A phenylalanine sits where a loop runs into a helix on our target, a response regulator from Pseudomonas. Beside it lies another helix bearing leucines, a methionine and several glutamates.

The target sequence is: MNRVVIAEDEGLLVEMLTELFAEEGFVVTAFGTADEAWRHLKAQQSPPDLLFTDVKMPGRMDGLELADAFSALWPAIPVVISSGHVHSAEHPHSQTSFLAKPWSFDALSKVCRNVRASTS

The starting design, a 66-residue minibinder, is: MERYRDFDKDDSFMEDMFEAILELLRRRKGMSGDEGMIYRRIILNIFRELRRGYREARRREERRAQ

The two are predicted to dock like this:
């Protein structure tokens, strides 16, 4: 069973993503801020199979900072950054990709398939 | 040059409906009580119908590939 951590402050988007990821065989753990997500991720002995984060959220960290901190700790684990603005410029981590809102079902399904292929 | 003037309403429709969901989410912010709950229900119903349509389209493609 694959695991995804979601950082997203809009509860309805979390519900939607949870349904989408569940269809792909993922168990979701979600946080409304990057700060909460990071505290959880640091405390884990093993990483999730995927980190999915919005860019702007309440709190001290934003999603870009969360992605950087996570990738420094777990450089092989994919990160998807969900943005309302296309801002795919110059991200140094090869496992990080940007996904513009509104997300397409095809794009999310492809992300999940790639994760499953790498963990099987 | 003008060979591809076809329309693909399924892709455009899905994008338009996702944009509608995002707009409803923006309008729902700050709403409370019954109005907020009605908007939540509408948003989730639209999302679930879109998901159902997407799954049906994928099943048709898979059947053709067999």
């Amino acid at each position: 069973m694959n695991r995804v951590v979601i950082a997203e402050d809009e509860g309805l988007l979390v519900e939607m993503l949870t349904e989408l990821f569940a269809e792909e065989g993922f168990v979701v753990t979600a946080f409304g801020t990057a700060d909460e997500a990071w505290r959880h991720l640091k405390a884990q002995q093993s990483p999730p199979d995927l980190l999915f984060t919005d860019v702007k959220m309440p709190g001290r960290m934003d999603g870009l900072e969360l992605a950087d901190a996570f990738s420094a700790l777990w450089p092989a684990i994919p990160v998807v950054i969900s943005s309302g603005h296309v801002h795919s410029a110059e991200h140094p981590h090869s496992q990080t990709s940007f996904l513009a809102k509104p997300w397409s079902f095809d794009a999310l399904s492809k992300v999940c398939r790639n994760v499953r292929a790498s963990t099987s | 040059m003008e060979r591809y003037r076809d329309f693909d309403k399924d892709d455009s429709f899905m994008e338009d409906m996702f944009e509608a969901i995002l707009e409803l989410l923006r309008r729902r912010k700050g709403m409370s009580g019954d109005e907020g709950m009605i908007y939540r229900r509408i948003i989730l119903n639209i999302f679930r119908e879109l998901r159902r349509g997407y799954r049906e389209a994928r099943r048709r493609e898979e059947r053709r590939a067999q």

That phenylalanine is the target's F105, and the binder meets the surface around it with two helices. All structures and binding changes here are computed, with nothing measured at the bench. Each mutant is built on the best design so far, the incumbent, and compared with it.

Where does the Y54F mutant land relative to the incumbent, our starting design?

Result: Below it in predicted binding. On the binder's second helix, Y54 rests against target F105 and D106 and hydrogen-bonds to D106. Phenylalanine lacks the hydroxyl, and the mutant has no reliable pose, suggesting that a hydrogen-bond donor matters here.

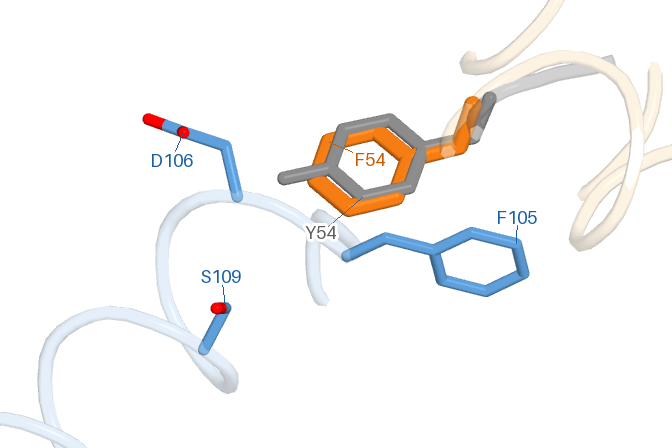
Y54F beside target F105, D106 and S109, with the old side chain gray, the new one orange and target residues blue. The close-ups each come from a single predicted structure, whose polar contacts are dashed; the description keeps to bonds found in a majority of the models.

Is the F18L, Y54W mutant predicted to bind less or more avidly?

Result: More avidly, and it becomes the incumbent. L18, on the first helix, keeps the phenylalanine's contacts with target P102 and F105. W54 retains the tyrosine's contacts, D106 hydrogen bond included, and also reaches target S109. A broader ring that still donates may help, but the mutations share the credit.

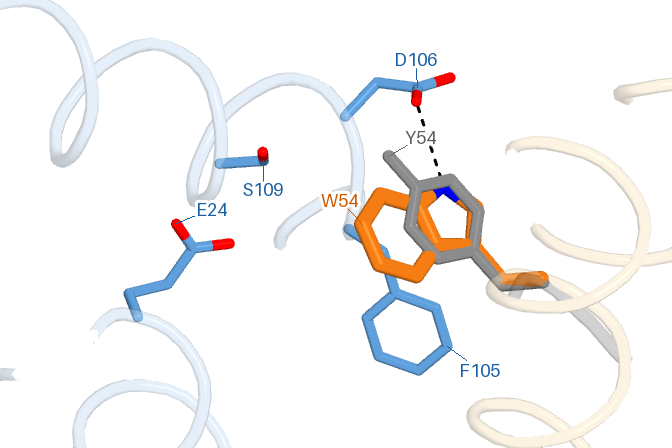
Y54W with target E24, F105, D106 and S109.

Do L25Y and L50I together weaken predicted binding?

Result: Yes, greatly. Binder L25 nestles against target E10, L12 and L13, while L50 touches F105. With no dependable pose for the mutant, we can only suspect the bulkier tyrosine, the differently branched isoleucine, or both.

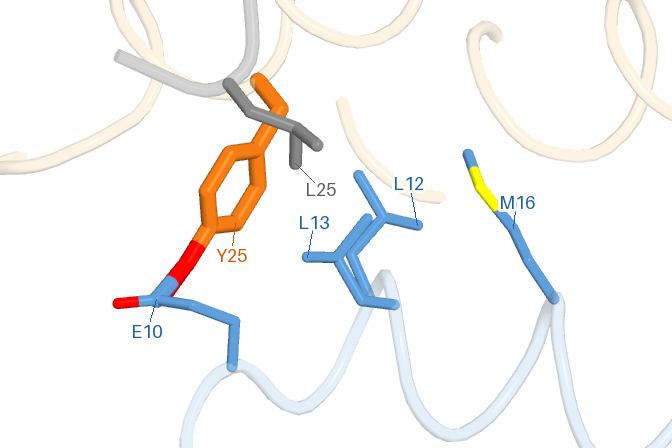
L25Y among target E10, L12, L13 and M16.

For I42E, in which direction does predicted binding move?

Result: Sharply downward, with no credible pose. I42, on the binder's second helix, has no steady target contact, so the interface offers no explanation. Perhaps a charge here disturbs the binder's own packing.

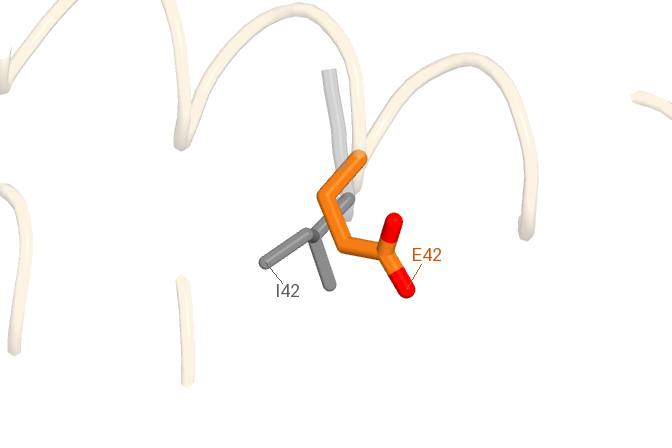
I42E, with no target residue near enough to draw.

Where does R58A land against the incumbent?

Result: Far below it in the prediction. Binder R58 forms a salt bridge with target D106, though it also lies near the like-charged R113. Alanine makes no lasting contact, so the arginine's reach and charge appear to outweigh that repulsion.

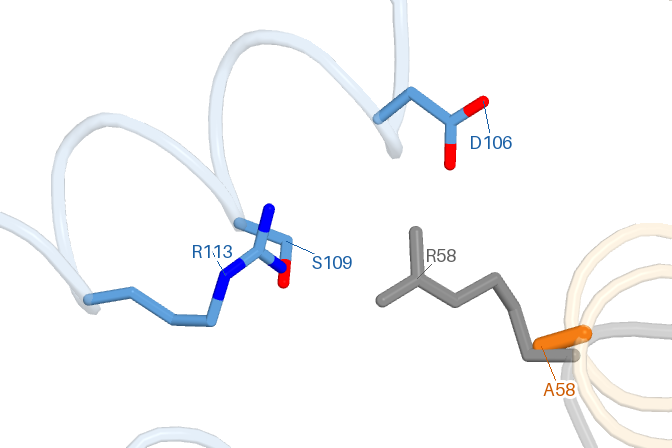
R58A near target D106, S109 and R113.

Can you tell me whether the E15N, R51K mutant should bind less or more avidly?

Result: About equally, by prediction, so the incumbent stays. Binder E15 only grazes target P102, whereas N15 meets S104 and hydrogen-bonds to the F105 backbone. K51 keeps the arginine's salt bridge to target E19 but gives up E23, L20 and F105. Gains and losses may cancel.

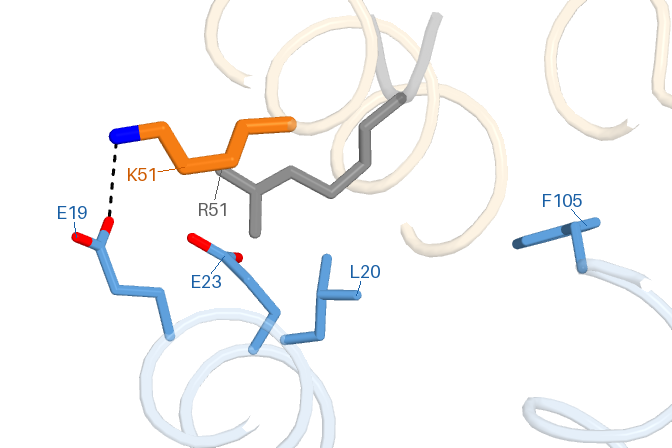
R51K with target E19, L20, E23 and F105.

Does pairing L22V with L50I weaken binding in the model?

Result: Yes, severely, and no trustworthy pose emerges. Binder L22 lies on target K101 and P102, which the shorter valine may struggle to reach. But L50I again alters a contact with target F105, so neither mutation can be singled out.

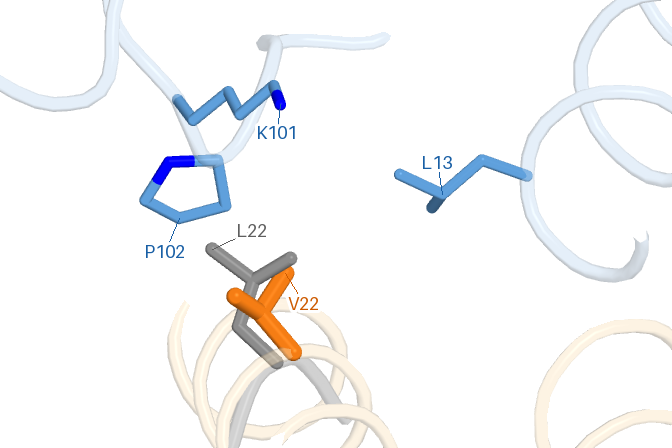
L22V beside target L13, K101 and P102.

Which way do L18W and R40I move predicted binding?

Result: Downward. Binder W18 trades target P102 for L13, M16, W103 and S104, keeps F105, and hydrogen-bonds to the W103 backbone. I40 loses the arginine's packing on target L12 and its salt bridge to target E15. The pose shifts and binder I21, L22 and L25 each shed contact, so one residue's gains need not improve the whole.

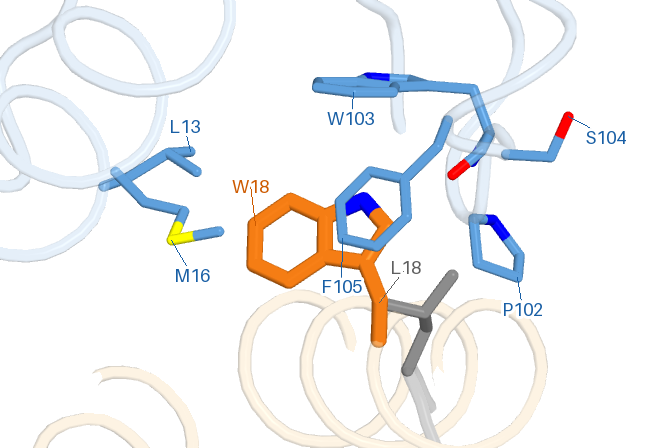
L18W among target L13, M16, P102, W103, S104 and F105.

Where does the R40Y, R48I mutant fall relative to the incumbent?

Result: Far below it in predicted binding, without a convincing pose. These second-helix arginines form salt bridges, R40 with target E15 and R48 with target E19. Removing both charges plausibly suits this acidic helix poorly.

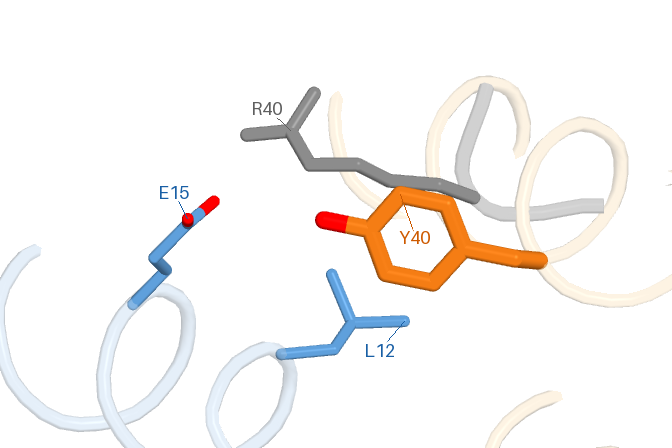
R40Y beside target L12 and E15.

Is R40Y alone expected to bind less or more avidly?

Result: Much less avidly, again with no reliable pose. This mutation is damaging even with R48 intact. A rigid, neutral ring seems a poor substitute for a flexible arginine lying along target L12 toward E15.

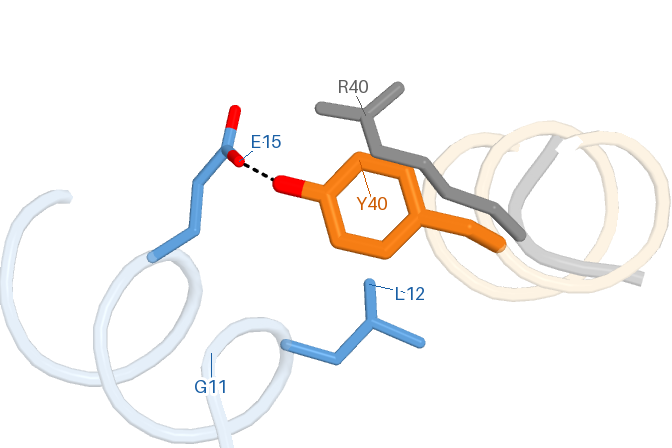
R40Y near target G11, L12 and E15.

Does E15N by itself weaken predicted binding?

Result: Yes, it does. Binder N15 swaps a glancing touch on target P102 for packing on S104, this time without the backbone hydrogen bond. Elsewhere, binder R58 gains a salt bridge to target E24, but R48 loses its bridge to E19, R51 leaves F105 and W54 loses packing on D106. Those losses may dominate.

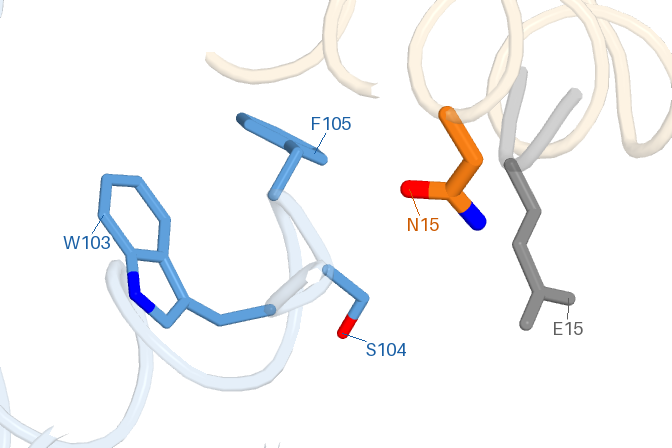
E15N beside target W103, S104 and F105.

For E15N with L22F, what is the direction of any predicted change?

Result: Upward, giving a new incumbent. Binder N15 merely brushes target S104, but F22 keeps the leucine's hold on K101 and P102 and adds L13 and W103. Since E15N alone does worse, the gain points to L22F, whose ring probably fills the space between the target's helix and loop.

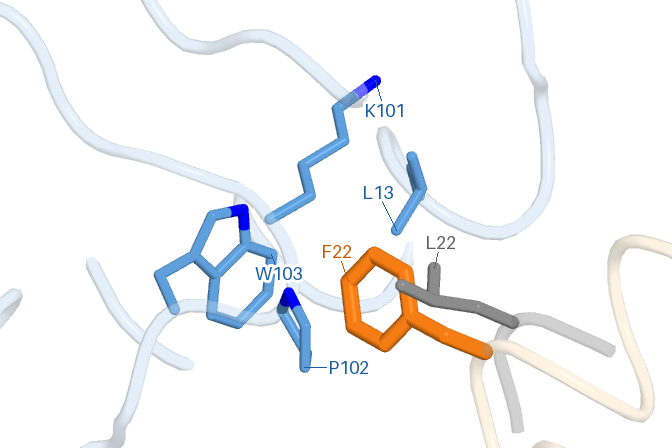
L22F among target L13, K101, P102 and W103.

Where does R51K land against this incumbent?

Result: Above it in predicted binding, and it is carried forward. Lysine again keeps only target E19, releasing L20, E23 and F105. Binder N15 now packs on target S104 and bonds to the F105 backbone, and W54 reaches L20, although F47 and L50 leave F105 and R48 loses its salt bridge. The smaller side chain may let its neighbors settle better, which also fits its offsetting E15N earlier.

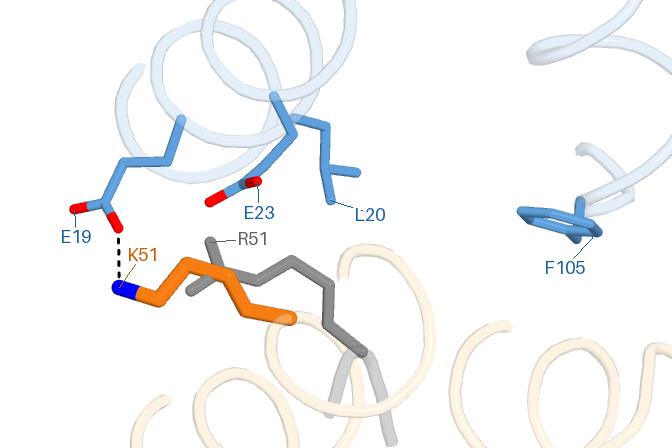
R51K with target E19, L20, E23 and F105.

On this background, would you expect R40Y to bind less or more avidly?

Result: Far less avidly, the model says. Binder R40 now touches only target L12; tyrosine does too, and adds a hydrogen bond to target E15. Yet the pose shifts, and binder N15 loses target S104 and the F105 backbone. With no salt bridge here to lose, shape may be part of tyrosine's recurring problem.

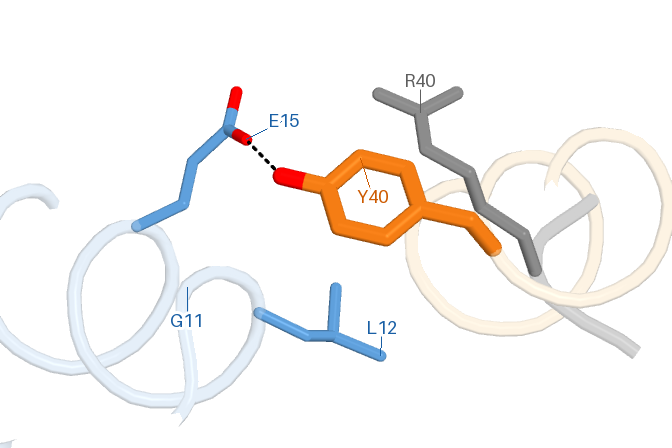
R40Y near target G11, L12 and E15.

Does R28H weaken computed binding?

Result: Yes. On the binder's first helix, both arginine and histidine touch target L12, so the local contacts explain little. Other contacts form, but binder I43 leaves L12 and N15 loses its grip on the target's S104 and F105, which may account for the drop.

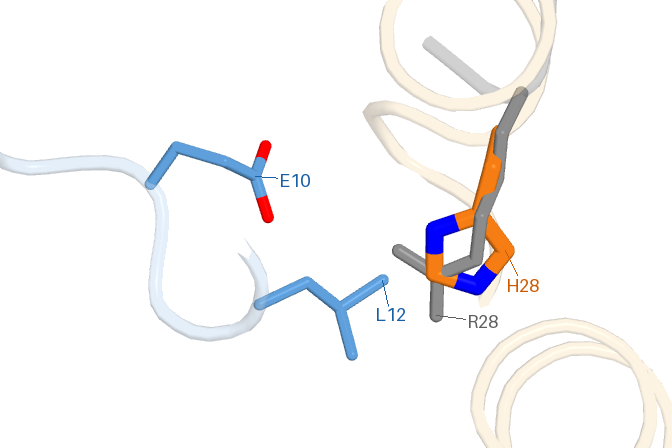
R28H beside target E10 and L12.

For F22W, which way does predicted binding go?

Result: Downward. Tryptophan touches the same target L13, K101, P102 and W103 as phenylalanine. Salt bridges appear elsewhere, but binder E19 leaves target P102 and N15 again loses its contacts. The larger ring may exceed what this space comfortably holds.

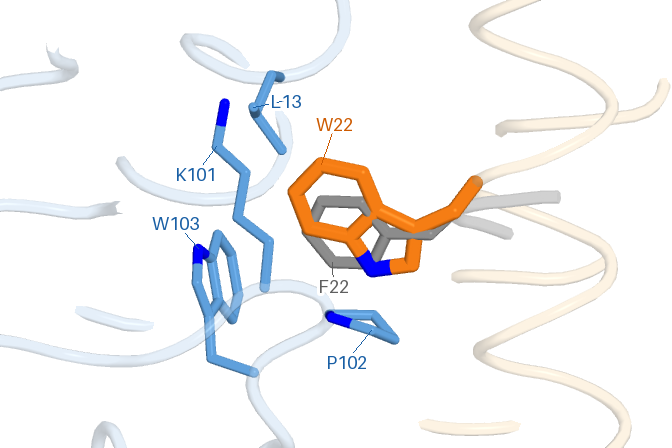
F22W among target L13, K101, P102 and W103.

The best design overall carries E15N, F18L, L22F, R51K and Y54W. Its modelled interface is confident, and its predicted binding far exceeds that of the start.

Its sequence is: MERYRDFDKDDSFMNDMLEAIFELLRRRKGMSGDEGMIYRRIILNIFRELKRGWREARRREERRAQ

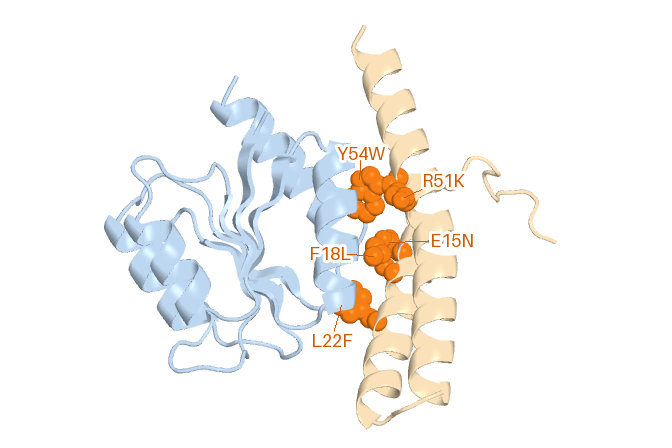
The final complex, target pale blue and binder pale orange, with side chains that differ from the start as orange spheres.

So what does this target want? The predictions favor hydrophobic cover for its loop and F105: leucine at binder position 18, phenylalanine at 22, and at 54 a tryptophan that can also donate a hydrogen bond, finally to target E24. Binder I21, L25, I43, L44 and F47 cover the hydrophobic face formed by target L12, L13, M16 and L20.

Along the acidic edge, they favor long, basic side chains: K51 against target E19, R55 against E23, and R58 by E23 and E24, with arginines kept at 28 and 40 over L12. Asparagine at 15 can bond to the target's F105 backbone, but appears only in improved designs that also carry F22.

They disfavor phenylalanine at binder position 54, tryptophan at 22, histidine at 28, tyrosine at 40, glutamate at 42 and alanine at 58. L50I fares badly in both its pairings, though it is never tried alone. Judge each new contact by what happens to the rest of the modelled interface.